The starting design is a 93-residue minibinder that lays one strand alongside a strand of its target, bacterial D-aminoacyl-tRNA deacylase.

Target sequence: MRAVLQRVSSAAVRVEGAVVGSIQQGILAYIGIAQDDTEADVARIVDKIIHVRIFSDEDGRMNRSLCDVQGSVLAVSQFTLYGDARKGRRPSYHQAADEQHARQLFDDLCRELRERGIHTETGIFQAYMQVQSGNDGPVTILLDSSRAF

Starting design: SDDDNFPEIVVNVKKGEVVLSGNKGLLPKDKKMKDKLNSFAYAVAFQLALQAGMSPDQAEKAIDKAAKEFRGMTKEEQEKKFEKAEKEAKAEQ

The predicted pose of the binder on its target:
Amino acid sequence: MRAVLQRVSSAAVRVEGAVVGSIQQGILAYIGIAQDDTEADVARIVDKIIHVRIFSDEDGRMNRSLCDVQGSVLAVSQFTLYGDARKGRRPSYHQAADEQHARQLFDDLCRELRERGIHTETGIFQAYMQVQSGNDGPVTILLDSSRAF
Amino acid sequence: SDDDNFPEIVVNVKKGEVVLSGNKGLLPKDKKMKDKLNSFAYAVAFQLALQAGMSPDQAEKAIDKAAKEFRGMTKEEQEKKFEKAEKEAKAEQ
């Protein structure tokens, strides 16, 4: 499972011009789900989202987690995180999960965040989504639970 | 630590420059690609560079420069460079 986390002062997702999810301070999380991902991969990504220290303390050091700042998560499903353009100009997505598997694990991820007490907003799964954010930094974190790196 | 096997990569794009920090998971496992980022890290850095107003050619050059610098840097040097970029971003607010 791959994630791209962006530290934000605000973020919103629009579908067909309407806002379908929005947050203030927190993390904008793009989630890509692989064919062989399981609930164990969900748990690993959720744990990192909650505990990664990317928020500034009083001295300007990144020592605070999402929970420490009582931040929210805006989660967006993004299968293109498994895009492989190395062989040409057109990306290949053969590692990406099918829609039903990806939807189930994405819903599991959002549920697990909420069960951990995190205010979690979403887009519409695999819709054409327009994402707007007040990027705070910018600070962008790349995660891969499969250790593909 | 064992968490070092769970790749964590920090990407910053500012003032036409790409700054990378994190573990060696950023680098390709394939030795033939040792001067590049892995496909995931590259794709994200490229998109961030375009969003920051770079042309495709500027983005490719900035990412290639950042990958070469990252390969030659210690983790301490990476963290110092990232902290400097963070302070500059806050000073411009």

Every structure here is computed, and every verdict on binding comes from a predicted interface score rather than a measurement.

Binder I9 and V11 make backbone hydrogen bonds with target L142 and T140. From the binder's second helix, F40 and V44 cover target V4 and L142, while L48 rests on target T140. The fourth helix sets F82 against target M62 and V139, and its E86 forms a salt bridge with target R7. This design is the current lead as we begin.

Q: What does I9L/V11I do to the binder's pairing strand?

A: The result is superior by the score and becomes the current lead. Both positions keep their backbone bonds and their contact with target L142. L9 also reaches target F149, and binder N38 gains a hydrogen bond to the backbone of target A148. Fuller hydrophobic packing may help, but this step cannot separate the mutations.

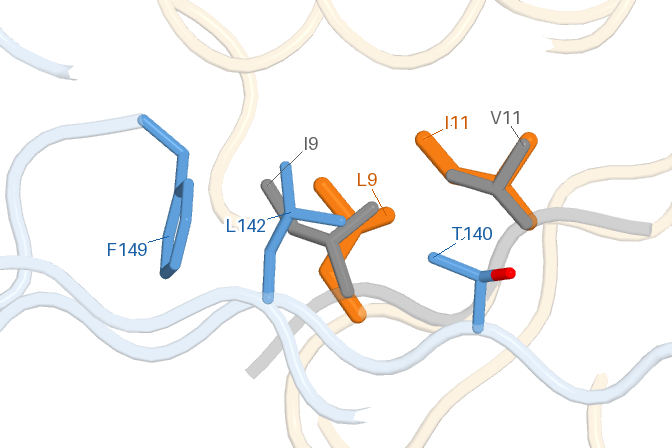
I9L/V11I beside target T140, L142 and F149, with old side chains gray, new ones orange and target residues blue. In every panel, a dashed line is a polar contact in that particular model; some don't hold up in repeat predictions, and the text doesn't count them.

Q: How does V10A, between those positions, fare?

A: By the model, binding is more likely, so the mutation stays. Valine only grazes target V139, T140 and I141, and alanine still brushes the last two. Binder P7 gains a backbone bond with target D144, and binder E8 meets target I141, though the L9 packing on target L142 and the new N38 bond go. A smaller side chain may let the neighbouring loop settle closer.

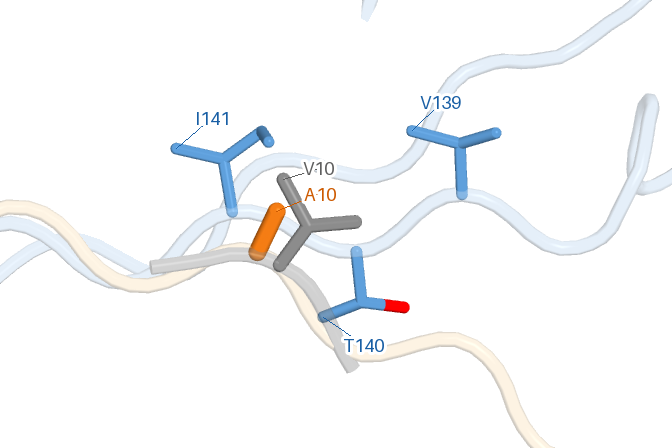
V10A with target V139, T140 and I141.

Q: What about A41T/V44A in the second helix?

A: This pair is far inferior by the score and is dropped. T41 presses on target L142, which alanine only skims, but A44 loses valine's contact with target V4. Uncovering that hydrophobic spot could be costly, as could placing a hydroxyl beside leucine. Neither mutation is tested alone.

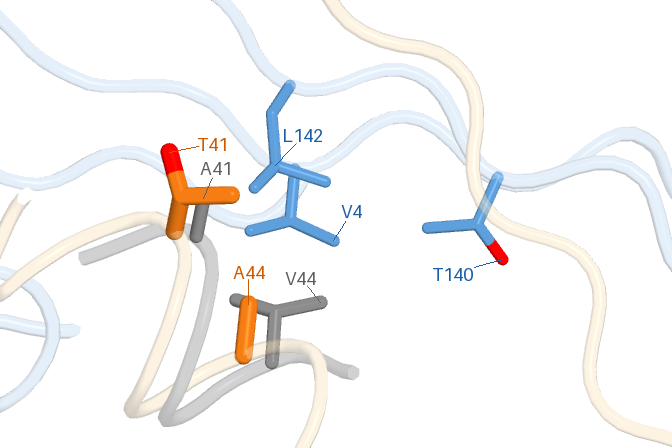
A41T/V44A near target V4, T140 and L142.

Q: How does the strand respond to A10E?

A: The model makes it less likely to bind, so alanine remains. Glutamate lies more fully against target I141, while binder Q93 loses a hydrogen bond to the backbone of target G137. A charge probably makes a poor partner for isoleucine.

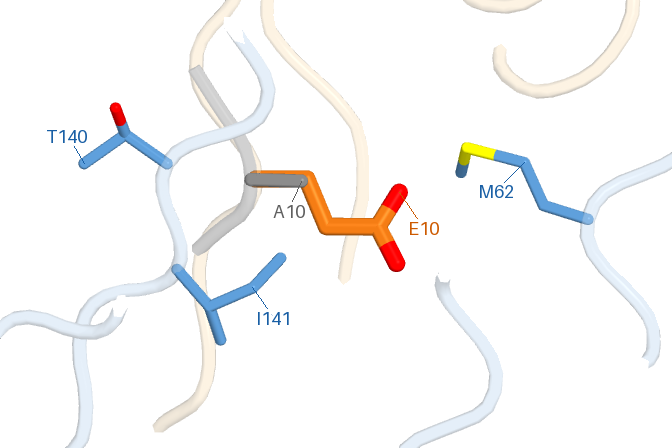
A10E with target M62, T140 and I141.

Q: Further along the strand, what comes of N12L?

A: It is superior by the score and joins the current lead. Asparagine's hydrogen bond to the backbone of target P138 gives way to light contact with target P138 and V139. Binder E8 now leans on target K48, while P7 loses its backbone bond. Leucine may suit these nonpolar neighbours, though such faint contacts explain little.

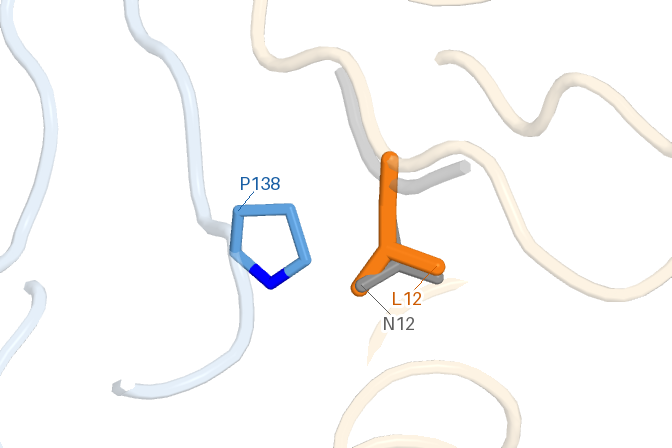
N12L next to target P138.

Q: Does N5G, in the binder's opening loop, change anything?

A: The score is about level, and N5 stays. Asparagine has no lasting target contact, and glycine only brushes target R147, so little seems to be at stake.

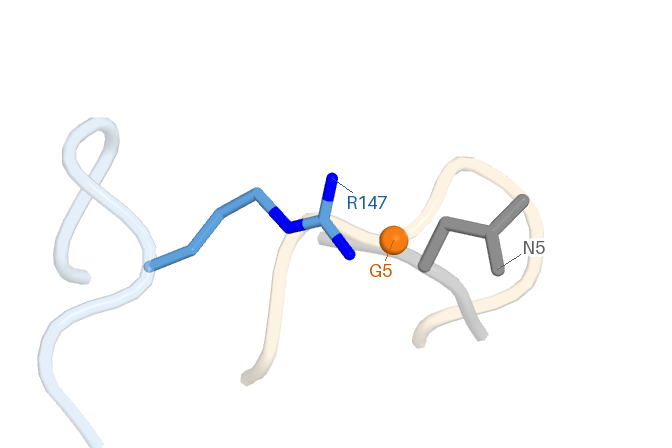
N5G near target R147.

Q: What happens with L12Y on the strand?

A: Binding becomes far less likely, by the model, and leucine is retained. Tyrosine sits more firmly on target P138, but binder E8 stops packing against target K48, and binder K90 loses a salt bridge to target D136. The ring may be too bulky here, although the contacts do not account for so large a drop.

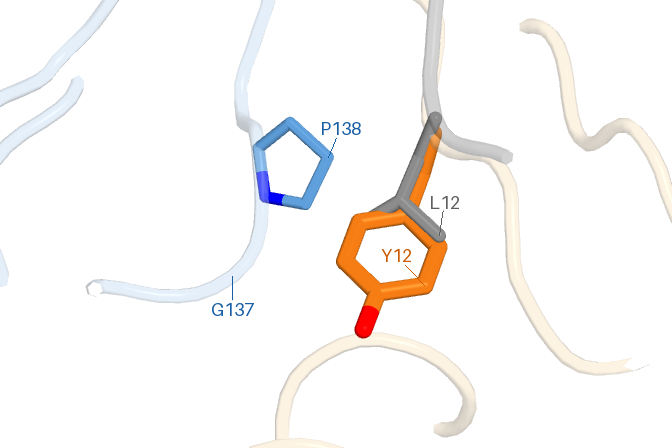
L12Y beside target G137 and P138.

Q: What if I11V restores the starting valine?

A: The two are comparable by the score, so I11 stays. Either residue bonds with the backbone of target T140 and touches target L142. This hints that I9L mattered more in the first step, though the surrounding sequence has since changed.

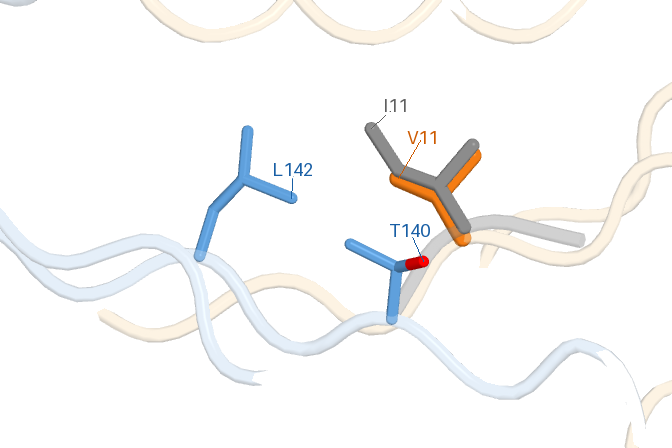
I11V with target T140 and L142.

Q: How does E8I, just before the strand, compare?

A: It is about as likely to bind, by the model, and is not adopted. Glutamate forms a salt bridge with target K48 and contacts target I141 and L143. Isoleucine keeps only L143, while binder P7 gains target F149. Either the changes offset each other or the salt bridge is worth little.

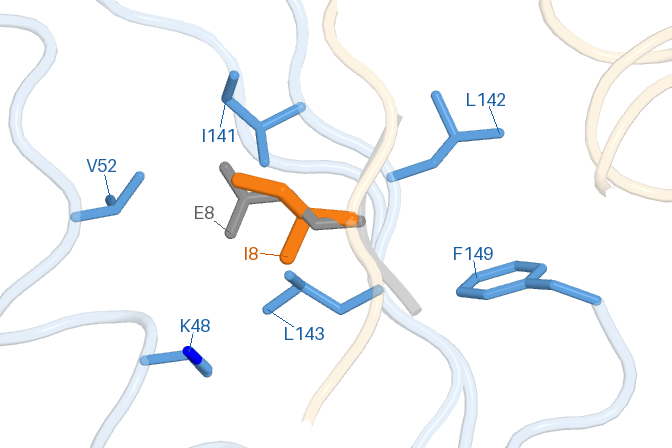
E8I among target K48, V52, I141, L142, L143 and F149.

Q: What is the effect of F40V in the second helix?

A: The score hardly moves, and F40 remains. Phenylalanine spans target R2, V4, L81 and L142, whereas valine reaches only R2 and L142. Binder I11 and V44 also lose their packing on target L142. The contacts do not explain why this is tolerated.

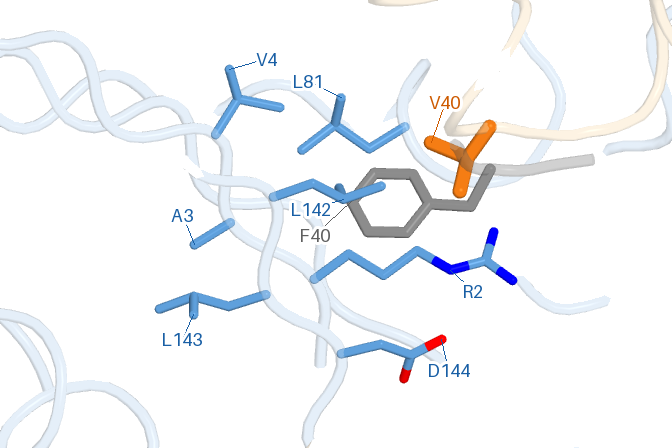
F40V facing target residues including R2, V4, L81 and L142.

Q: Back on the strand, where does I11Y land?

A: It is far inferior by the score, leaving the current lead in place. Tyrosine keeps the backbone bond and the contact with target L142, and adds packing on target T140. Binder E8, however, comes away from target K48 and I141. The large ring may disturb how the strand sits.

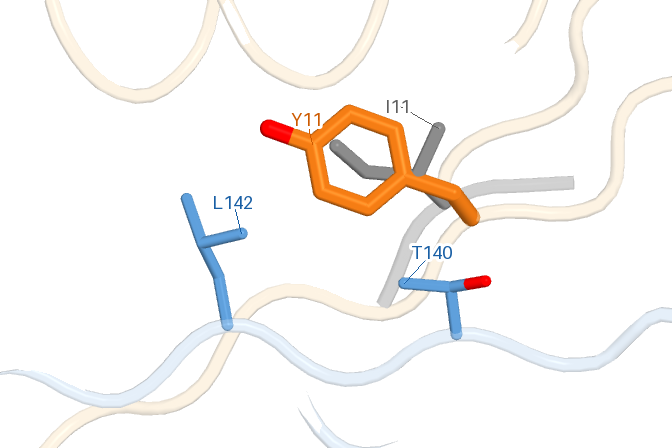
I11Y against target T140 and L142.

Q: And S39Q, just ahead of the second helix?

A: By the model, the chance of binding is much the same, so serine stays. Where serine grazes target R86, glutamine hydrogen-bonds to target D84, R86 and the backbone of G83. Such bonds may do little more than replace those made with water.

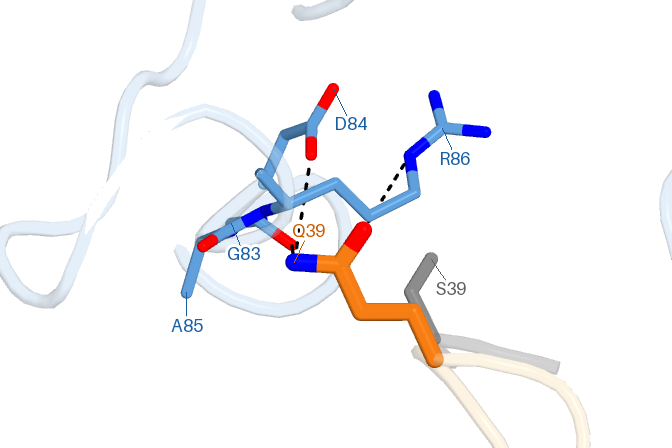
S39Q with target G83, D84, A85 and R86.

Q: What follows from the loop mutations G25Y/K29R?

A: The variant is far less likely to bind, by the model, and is set aside. Beforehand, G25 lightly touches target F149 and K29 has no stable partner. Afterwards the binder cannot be placed reliably. Losing glycine might distort the loop, but neither mutation can be singled out.

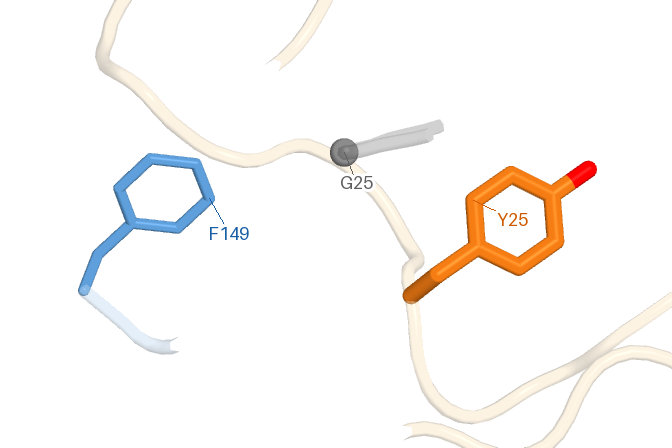
G25Y near target F149, with the variant laid onto the earlier design's pose.

Q: Near the binder's N-terminus, what does D3W do?

A: It roughly ties by the score and is not kept. Aspartate skims target K48, and tryptophan merely skims target D47 and K48. The big ring apparently finds nowhere to bury itself.

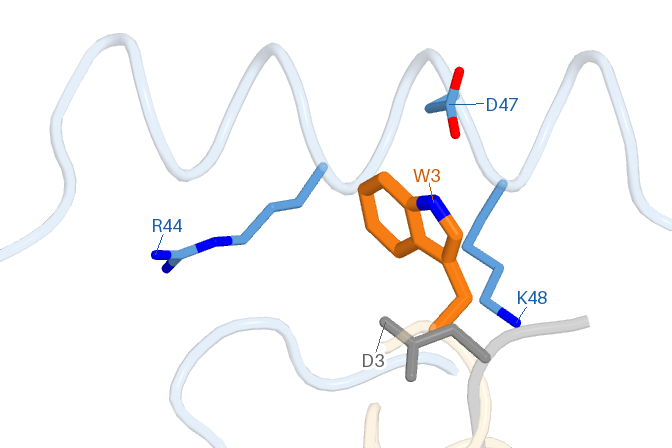
D3W near target R44, D47 and K48.

Q: How does the strand take I11E?

A: By the score it is far inferior, so isoleucine stays. I11 pairs with target T140 and rests on target L142, while the glutamate variant has no dependable predicted placement. Burying a charge against leucine is a likely problem.

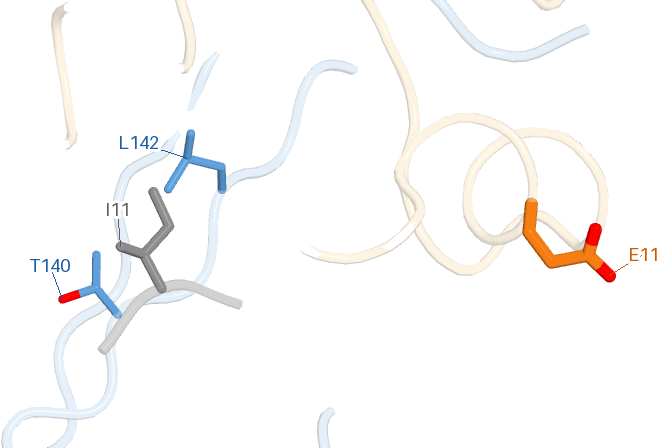
I11E with target T140 and L142, overlaid on the earlier design's pose.

Q: What does the loop mutation L26F bring?

A: The design is more likely to bind, by the model, and becomes the current lead. Leucine scarcely reaches target L142, but phenylalanine lies against target L142, D144 and F149. Binder P7 and L9 regain target F149 and L142, respectively. Filling out this hydrophobic cluster seems to outweigh binder F40 losing target L81 and binder K90 losing its salt bridge to target D136.

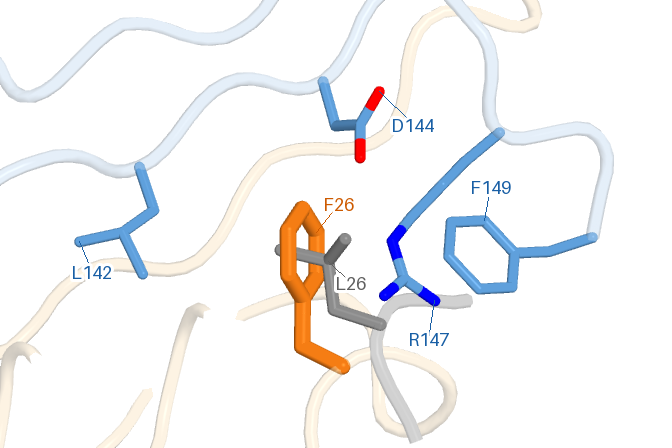
L26F with target L142, D144, R147 and F149.

Q: What about N38K in the first helix?

A: It is essentially unchanged by the score, and N38 stays. Neither side chain holds a steady contact with the target, which probably explains the tie.

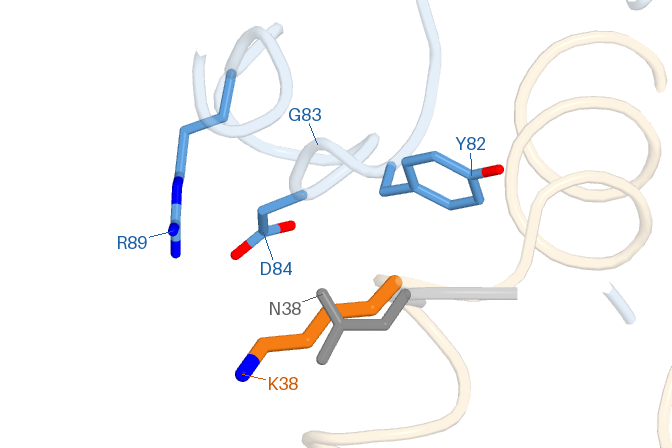
N38K with target Y82, G83, D84 and R89.

The best design overall carries I9L/V10A/V11I/N12L/L26F. It is far superior to the start by the score, and its interface is predicted with confidence.

Final sequence: SDDDNFPELAILVKKGEVVLSGNKGFLPKDKKMKDKLNSFAYAVAFQLALQAGMSPDQAEKAIDKAAKEFRGMTKEEQEKKFEKAEKEAKAEQ

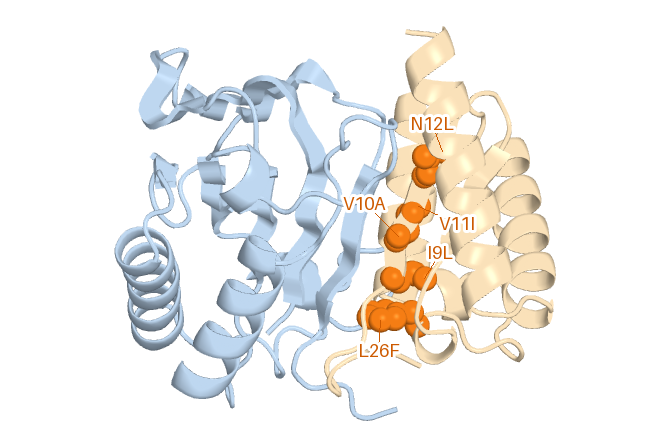
The whole final complex, with the target pale blue, the binder pale orange and side chains that differ from the start as orange spheres.

The predictions favor a binder that pairs its backbone with target T140 and L142, then surrounds target L142, V4 and F149 with hydrophobic side chains. On the binder strand, that means leucine at 9, a small alanine at 10, isoleucine or valine at 11, and leucine at 12. An aromatic F26 and helical V44 extend the cluster, while position 40 accepts phenylalanine or valine. Binder F6, L48, F82 and E86 also line the modelled interface, but are never varied.

The predictions disfavor glutamate at binder positions 10 or 11, tyrosine at 11 or 12, and the pairs A41T/V44A and G25Y/K29R. Mutations at 3, 5, 8, 38 and 39 make little difference, even when they add hydrogen bonds. The expected gains lie in nonpolar side chains of fitting size on and around the paired strand.